Side-chain swaps in a nanobody modelled against a TetR-type protein

The target was an HTH tetR-type domain-containing protein from the Terrabacteria group.

Target sequence: MVRAKITDIERESSAEKVEQILQGAMQEFLAHGFAGTSMDRVAATAGVSKATVYSHFTDKEGLFKALIERLARKKFHSIFGNEPLEGEPSQVLRQVGSKALEQMREDQEHCAFMRVLIGESARFPELAKVCVRAMMKPVFETMSKYLASHPELKIADPEAVARIIVGSLVHFHITQDVLHGKDIISMEGDRILDTMIDLIMKSAR

Starting nanobody, numbered sequentially like the target: QVQLQESGGGLVQAGGSLRLSCAASGSDVSKNTMTWYRQAPGKQREWVATMFRTGSPYYASSVEGRFTLSRDNAKNTVYLQMNSLKPEDTAVYYCNLFKNIDLYWGQGTQVTVSS

In silico complex, binder last:
């Protein structure tokens, strides 16, 4: 009993340290970008020793990878939940698309993180690839599988259509929120979402 | 503020017809997607039909060929013409308007189809 309690406390304390480090790292990455962040400043911001940071993460590439993977899990669950996609395609696409647009519009940390990611991608392509694997690939696979399960839609290439759906909403978000375009090319998210769904439904005849 | 008022429900014999109306205020039916749902006692709310802002209508398979959506922009109203009604069409019918990624609901109108 005592040995098991000590082991559980050590595991909980280690998980708390990881979370402290990731929160501090997020602050540093958002403020200074990848190139301008150091492990020393992450340790200071997180309130832990440098030794503690290095005991969990080899370098800032590994730390940034962990941030991306954590963010990706949270976003995926926020949009898709734990439930299989079920129901009539026009209703499912609206529900998922509305959740995606809401999350992208309201999450300022996400906007800031995407700016860092895109701005650093040419110098650090392996970090950008982590985003593709952890964030984008599961979304495309989930949408593609759903579309393929609905032959009444008459979609010859569900993977490509999934890319078009996601790409339209992401580009809308980039234009309106990330690039501050709302006041220049004003459009409400329901308009682009419903138009896209109507196009998909029309192509089914 | 967006408000929806359904009307036109009632009691009808199987094979009969009803026309439901959804009058909107606070937003134009021509600029928003309008959807009909129905809910029978003890069942989950079920999608019936959608009219996109382009005027394109889509129907659940259970009602296709029997129900027809239309709208009158001057009256700011969407209609659901229900023909060849069956006892399984018995439900409260709700109108819904989608605007700014929010859903606005009416209070519903009862449709009862007797055998």
């Amino acid at each position: 009993m005592v040995r098991a309690k000590i082991t559980d406390i050590e595991r909980e304390s280690s998980a708390e340290k990881v979370e402290q480090i990731l929160q501090g790292a997020m602050q540093e990455f958002l403020a200074h970008g990848f190139a301008g962040t150091s492990m020393d400043r992450v340790a200071a911001t997180a309130g832990v020793s440098k030794a503690t940071v290095y005991s969990h993460f080899t370098d800032k590439e590994g730390l940034f990878k962990a941030l991306i993977e954590r963010l990706a899990r949270k976003k995926f669950h926020s949009i898709f939940g734990n439930e299989p996609l079920e129901g009539e395609p026009s209703q499912v696409l609206r529900q998922v698309g509305s959740k995606a647009l809401e999350q992208m519009r309201e999450d300022q940390e996400h906007c800031a993180f995407m700016r860092v990611l895109i701005g650093e991608s040419a110098r650090f392509p392996e970090l950008a690839k982590v985003c593709v694997r952890a964030m984008m690939k599961p979304v495309f696979e989930t949408m593609s599988k759903y579309l393929a399960s609905h032959p009444e839609l008459k979609i010859a290439d569900p993977e490509a259509v999934a890319r078009i759906i996601v790409g339209s909403l992401v580009h809308f978000h980039i234009t309106q929120d990330v690039l501050h375009g709302k006041d220049i090319i004003s459009m409400e998210g329901d308009r682009i979402l419903d138009t896209m769904i109507d196009l998909i439904m029309k192509s089914a005849r | 503020q967006v408000q929806l008022q359904e009307s036109g429900g009632g009691l009808v014999q199987a094979g009969g017809s009803l026309r439901l109306s959804c009058a909107a205020s606070g937003s134009d039916v021509s600029k928003n997607t309008m959807t009909w749902y129905r809910q029978a006692p003890g069942k989950q709310r079920e999608w019936v039909a959608t009219m996109f802002r382009t005027g394109s209508p889509y129907y659940a398979s259970s009602v296709e060929g029997r129900f027809t959506l239309s709208r009158d922009n001057a009256k700011n109203t969407v209609y659901l013409q229900m023909n060849s009604l069956k006892p399984e069409d018995t439900a409260v019918y709700y109108c819904n308007l989608f605007k700014n990624i929010d859903l606005y609901w009416g209070q519903g109108t009862q449709v009862t189809v007797s055998s």

All structures and binding outcomes described here were predicted by computation, not measured.

The first candidate changed asparagine 32 to tyrosine in CDR1 and was favored by the calculation, becoming the current lead. Asn32 had only grazed the target's Asp190, and the larger ring also brushed Glu188, while the binder's Ser56 lost its hydrogen bond to target Asp198. These faint contacts did not explain the gain.

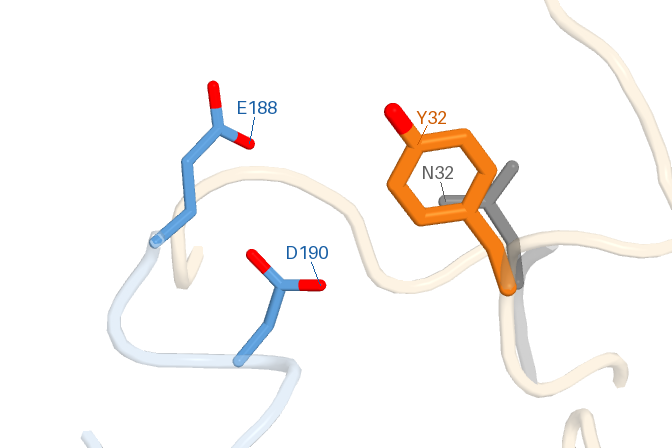
Asparagine 32 to tyrosine near target Glu188 and Asp190, with the old side chain gray, the new one orange and target residues blue. In every panel, a dashed line is a polar contact in that particular model; a bond that most other predictions lack is treated as absent in the text.

Swapping lysine 99 to histidine in CDR3 was strongly disfavored. Lys99 had made only glancing contact with the target's Asp190, yet the histidine candidate could not be placed reliably. The loss of a positive charge near that acid may have mattered, as may a change in loop shape.

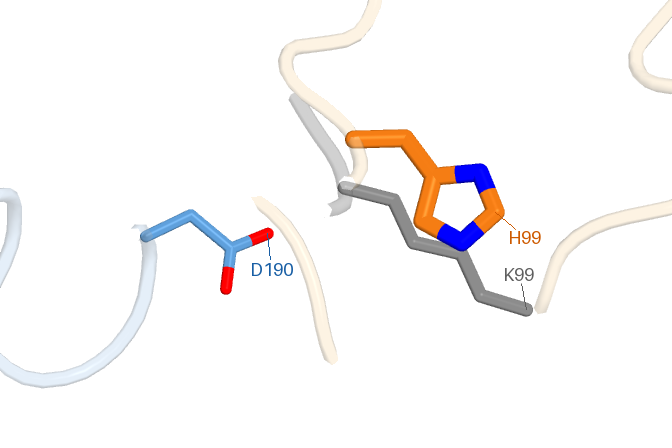
Lysine 99 to histidine, with target Asp190.

With tyrosine 58 to tryptophan in CDR2, the nanobody was predicted to bind much worse. Tyr58 had hydrogen-bonded to the target's Asp198 and the backbone of Lys202 while resting against Met201 and Arg205. Tryptophan, bulkier and without a hydroxyl, gave no dependable complex, which suggested a site closely fitted to tyrosine.

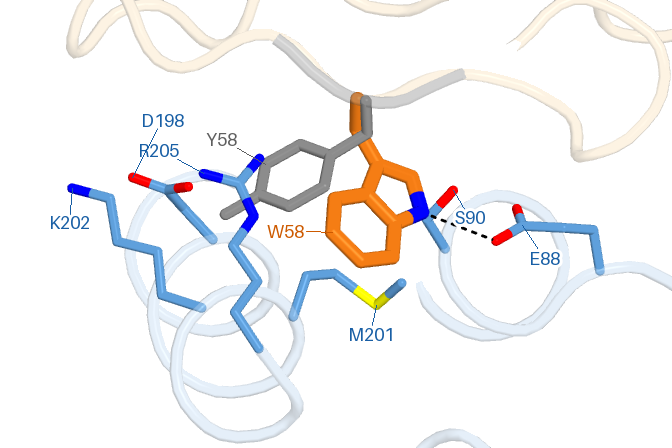
Tyrosine 58 to tryptophan among target Asp198, Met201, Lys202 and Arg205.

The calculation heavily disfavored a CDR2 candidate combining serine 56 to arginine with tyrosine 58 to valine. Ser56 had hydrogen-bonded to the target's Lys202, which an arginine might repel, and valine lacked the ring and hydroxyl that Tyr58 had used around target Asp198 and Met201. The binding position became uncertain, and either swap could have been responsible.

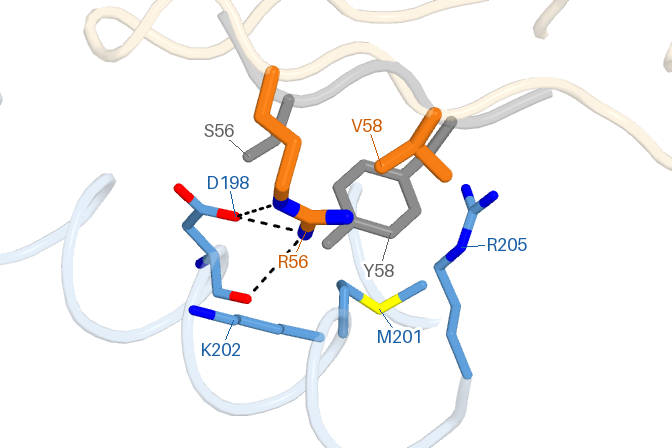
Serine 56 to arginine and tyrosine 58 to valine, with target Asp198, Met201, Lys202 and Arg205.

Changing proline 57 to tyrosine in CDR2 was predicted to improve binding and was carried forward. Pro57 had no lasting contact, whereas Tyr57 hydrogen-bonded through its backbone to the target's Arg205. The binder's Tyr37, Arg53 and Thr54 also settled against target Gln91, Asp194 and Asp198, respectively. Because proline constrains the main chain, its removal may have counted for more than the added ring.

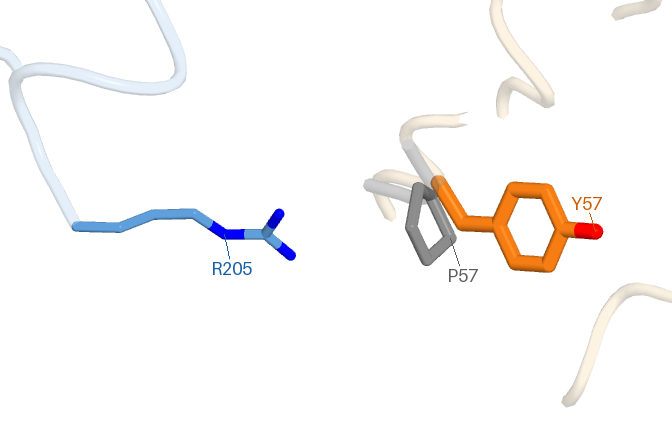
Proline 57 to tyrosine beside target Arg205.

Serine 56 to tryptophan in CDR2, together with asparagine 96 to tyrosine in CDR3, made predicted binding far worse. In the current lead, Ser56 again hydrogen-bonded to the target's Asp198, and Asn96 lay just within reach of Arg94. No trustworthy arrangement emerged, perhaps because one or both large rings crowded the interface.

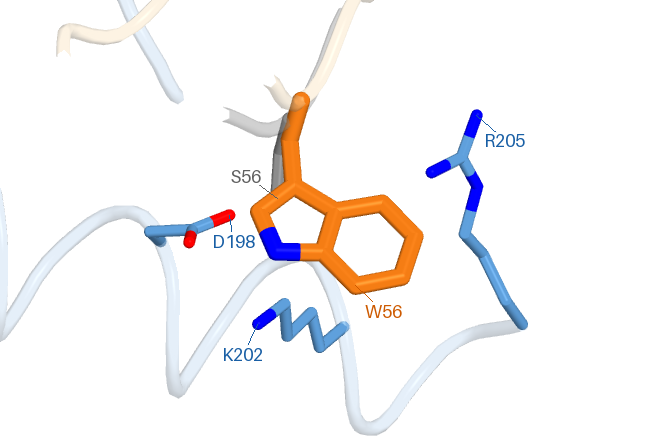
Serine 56 to tryptophan near target Asp198, Lys202 and Arg205, with the variant laid onto the earlier design's pose.

A candidate carrying threonine 54 to methionine and tyrosine 58 to glutamate, both in CDR2, was strongly disfavored. Both original hydroxyls had hydrogen-bonded to the target's Asp198, and Thr54 had also touched Thr195. Methionine offered no equivalent donor and glutamate brought a like charge, either of which might explain why no reliable complex formed in the model.

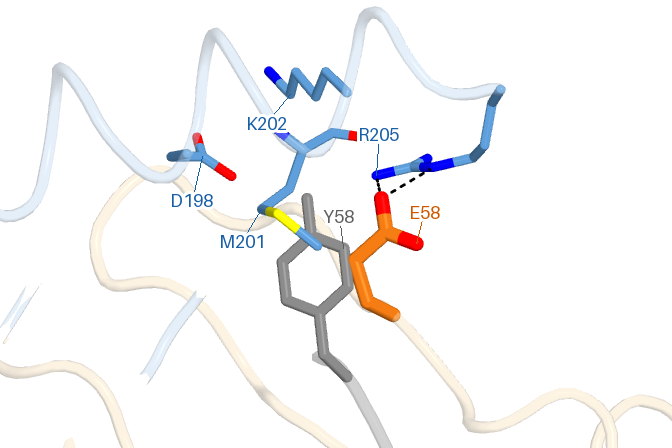
Tyrosine 58 to glutamate, with target Asp198, Met201, Lys202 and Arg205.

Predicted binding also fell sharply with tyrosine 57 to threonine in CDR2 plus phenylalanine 98 to arginine in CDR3. Tyr57 had used only its backbone, but Phe98 had nestled among the target's Arg94, Ser98, Asp190, Leu193 and Asp194. The candidate had no well-defined placement. Trading that ring for a positive charge beside target Arg94 was the likelier cause, although it was not tested alone.

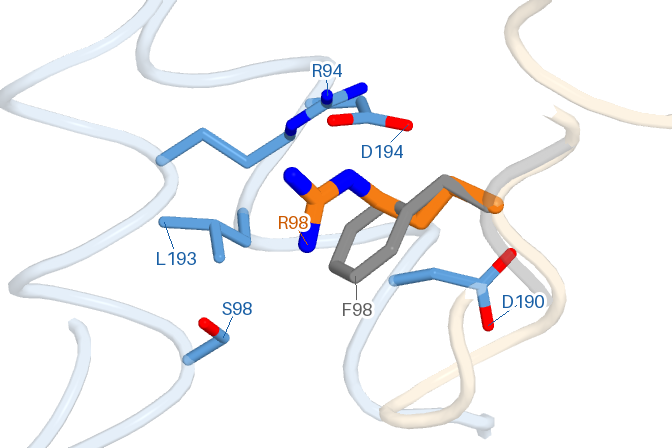
Phenylalanine 98 to arginine near target Arg94, Leu193 and Asp194, with the variant laid onto the earlier design's pose.

The CDR3 swap of isoleucine 101 to threonine was predicted to bind far worse. Ile101 had lain against the target's Leu101, Glu102, Arg105 and Gly189, and with threonine the docking became unreliable. The smaller, polar side chain presumably covered too little of the leucine and the neighboring hydrocarbon stems.

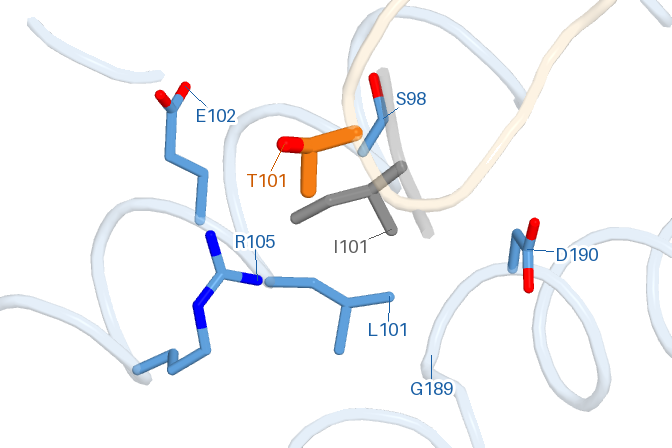
Isoleucine 101 to threonine among target Leu101, Glu102, Arg105 and Gly189.

Tyrosine 58 to tryptophan, tried again on the lead containing Tyr57, was heavily disfavored. This time the modelled ring kept the hydrogen bond to the target's Asp198 and touched Met201, Lys202 and Arg205, while the binder's Ser56 gained a hydrogen bond to target Lys202. The contacts did not account for so large a decline.

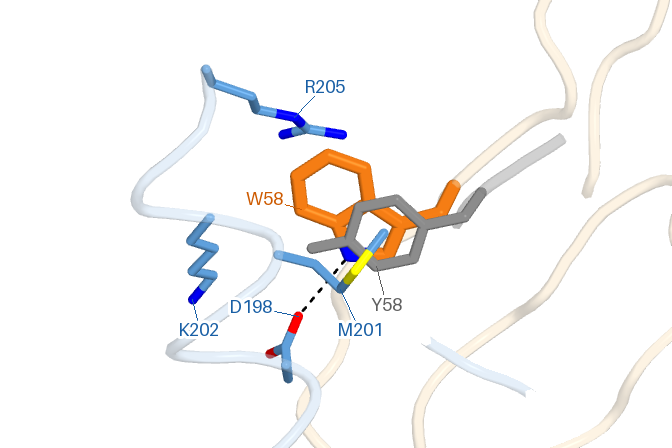
Tyrosine 58 to tryptophan, with target Asp198, Met201, Lys202 and Arg205.

Pairing threonine 35 to isoleucine in CDR1 with tyrosine 58 to arginine gave much worse predicted binding. Ile35 still touched the target's Arg94 but lost threonine's hydrogen bond to it. Arg58 formed a salt bridge with target Glu88, yet gave up the bond to Asp198 and approached the like charge of Arg205. The binder's Phe52, Phe98 and Ile101 also shed contacts, so the new salt bridge apparently could not offset the losses.

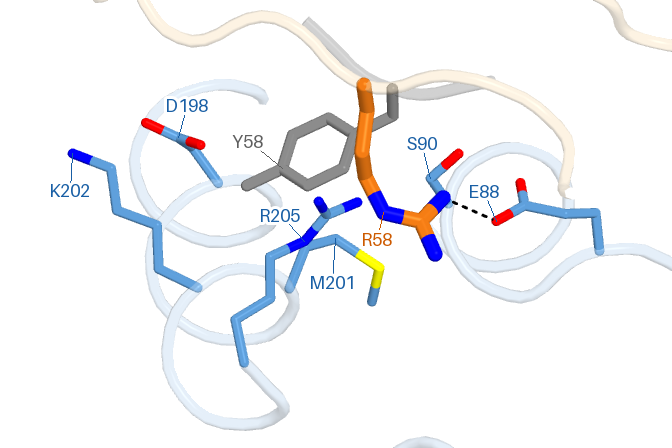
Tyrosine 58 to arginine near target Glu88, Asp198, Met201 and Arg205.

Threonine 35 to tyrosine, combined with asparagine 100 to glycine in CDR3, was favored and became the current lead. Position 35 left the target's Arg94 to lie against Ser90 and Gln91, hydrogen-bonding to the Ser90 backbone. Asn100 had touched target Glu188 and bonded through its backbone to Asp190, and the Gly100 backbone kept that bond while adding others to target Arg94 and Ser98. Glycine's flexibility and lack of a side chain may have let the loop approach more closely, though neither swap was isolated.

The surrounding interface shifted too. The binder's Trp47 and Thr50 gained hydrogen bonds to target Glu88 and Ser90, respectively, and its Phe52 reached target Met201. Among the losses was the salt bridge from binder Arg53 to target Asp190.

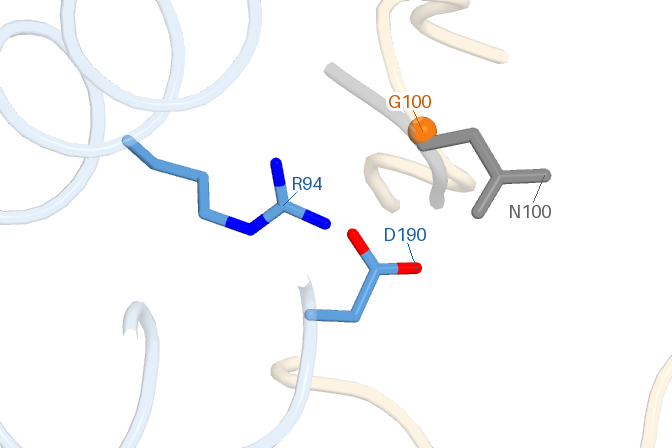
Asparagine 100 to glycine near target Arg94 and Asp190, with the old binder laid onto the new pose.

The calculation strongly disfavored threonine 50 to asparagine in CDR2. Asn50 preserved the hydrogen bond to the target's Ser90 but not threonine's snug fit against it. The binder's Tyr35 gained hydrogen bonds, while its Trp47 and Phe98 lost theirs to target Glu88 and Arg94. Threonine's compact, branched shape therefore seemed to matter alongside its polarity.

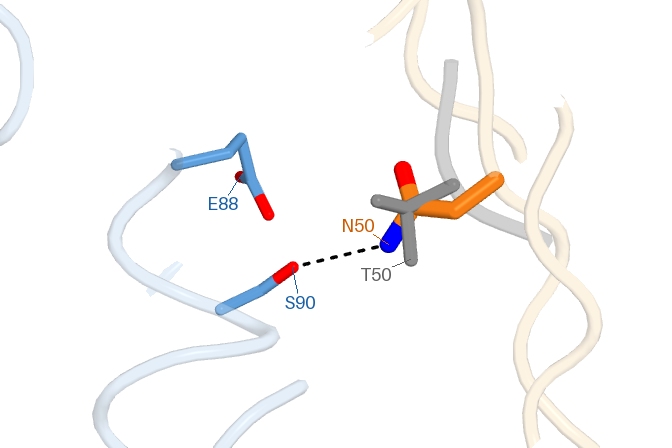
Threonine 50 to asparagine beside target Glu88 and Ser90.

A CDR2 candidate with arginine 53 to tyrosine and tyrosine 58 to aspartate was predicted to bind much worse. Tyr53 removed a like-charge pairing with the target's Arg191 and touched Asp194 and Thr195. Asp58 made a salt bridge to target Arg205, but sat near the acidic Glu88 and abandoned Asp198, Met201 and Lys202. The earlier results pointed to the loss of Tyr58, leaving the effect of Tyr53 unresolved.

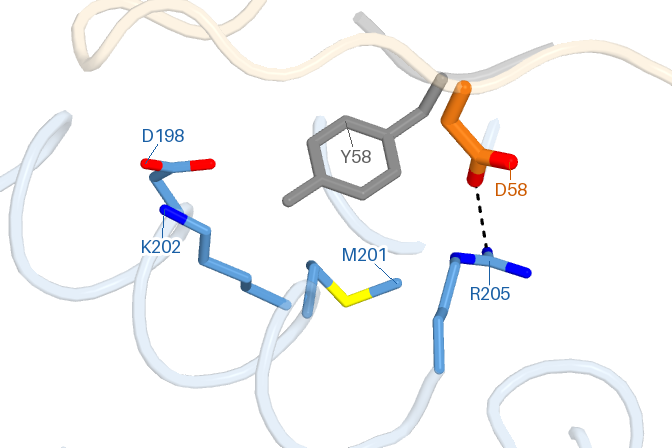
Tyrosine 58 to aspartate, with target Asp198, Met201, Lys202 and Arg205.

Phenylalanine 98 to leucine left predicted binding essentially unchanged and was not kept. By this stage Phe98 lay against the target's Gln91, Arg94 and Gln95, and leucine covered the same residues. Its backbone hydrogen bond to target Arg94 disappeared, while the binder's Arg53 gained a salt bridge with target Asp194. Nonpolar bulk appeared sufficient here, even without a ring.

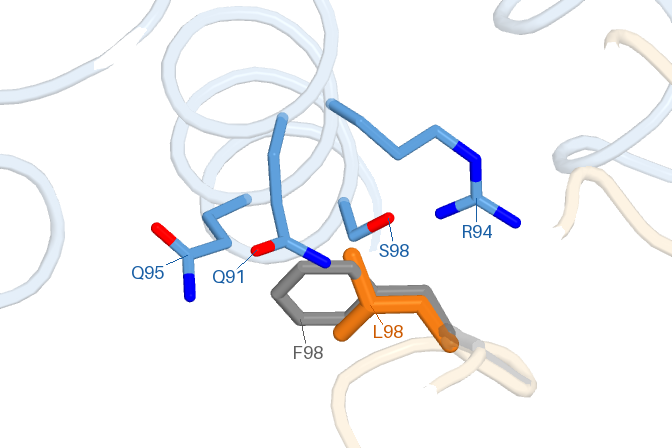
Phenylalanine 98 to leucine among target Gln91, Arg94 and Gln95.

Changing phenylalanine 52 to asparagine in CDR2 was heavily disfavored. The ring had covered the target's Ile197, Asp198 and Met201, whereas Asn52 hydrogen-bonded to Asp198 and the backbone of Asp194. The binder's Tyr58 also loosened its hold on target Lys202 and Arg205. Polar contacts gained here and nearby seemed a poor substitute for burying the hydrophobic patch.

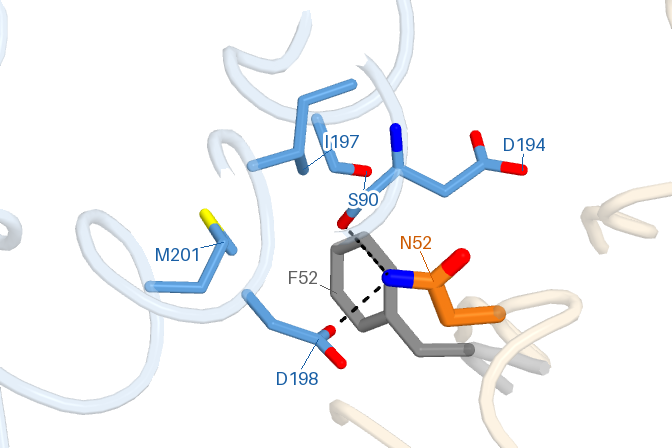
Phenylalanine 52 to asparagine, with target Asp194, Ile197, Asp198 and Met201.

Far worse binding was predicted for serine 56 to aspartate together with leucine 103 to tryptophan in CDR3. Ser56 had hydrogen-bonded to the target's Asp198, and Leu103 had only skimmed Gln91. The model could not settle on a complex, possibly through repulsion between the aspartates or crowding by the tryptophan.

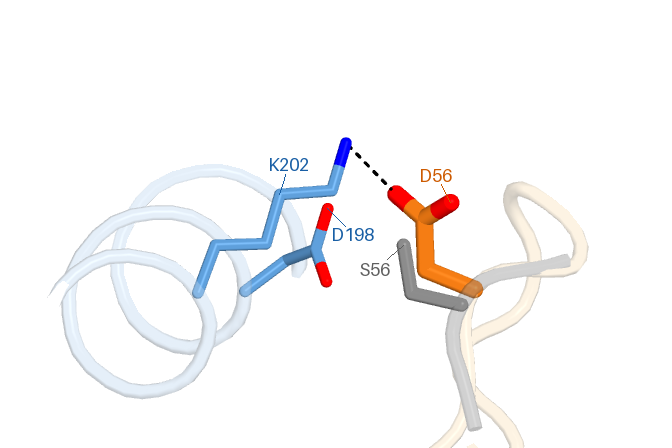
Serine 56 to aspartate near target Asp198 and Lys202.

Tyrosine 57 to alanine with phenylalanine 98 to tyrosine was favored by the calculation and became the current lead. Tyr57 no longer had a steady contact, and Ala57 merely brushed the target's Arg205. Tyr98 retained the contacts with target Gln91, Arg94 and Gln95, including the backbone hydrogen bond to Arg94, while the binder's Trp47 and Ser56 lost hydrogen bonds. The contacts did not explain the improvement, and neither swap could be credited alone.

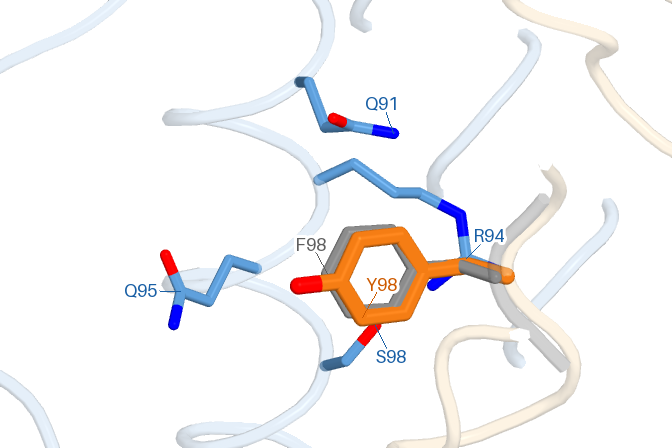
Phenylalanine 98 to tyrosine among target Gln91, Arg94 and Gln95.

This candidate was the best overall, with a confidently modelled interface and far better predicted binding than the starting nanobody. It carried Tyr32, Tyr35, Ala57, Tyr98 and Gly100.

Final sequence: QVQLQESGGGLVQAGGSLRLSCAASGSDVSKYTMYWYRQAPGKQREWVATMFRTGSAYYASSVEGRFTLSRDNAKNTVYLQMNSLKPEDTAVYYCNLYKGIDLYWGQGTQVTVSS

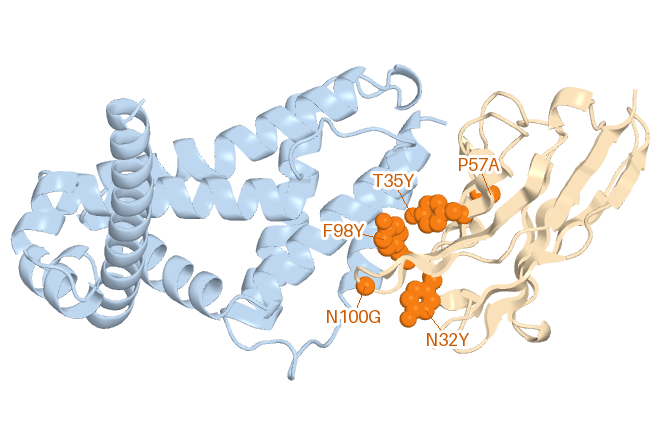
The final complex, with the target pale blue, the binder pale orange and side chains that differ from the start as orange spheres.

Against the target helix bearing Asp194, Ile197, Asp198 and Met201, the predictions favored a binder with a hydrophobic ring at 52 and tyrosine at 58, supported by hydrogen bonds from its Thr33 and Thr54. Around target Ser90 and Gln91, the favored binder placed tyrosines at 35 and 37 and a compact threonine at 50. In CDR3 it had a bulky uncharged residue at 98 against target Gln91, Arg94 and Gln95, a glycine at 100 bonding through its backbone, and a hydrophobic isoleucine at 101. Binder position 57 appeared to need no large side chain.

The predictions disfavored every candidate that replaced the binder's Tyr58, even when a salt bridge resulted, as well as smaller polar residues at 52 or 101, asparagine at 50 and histidine at 99. Large or charged residues at 56 and arginine at 98 also fared poorly in the calculation, although only in paired swaps.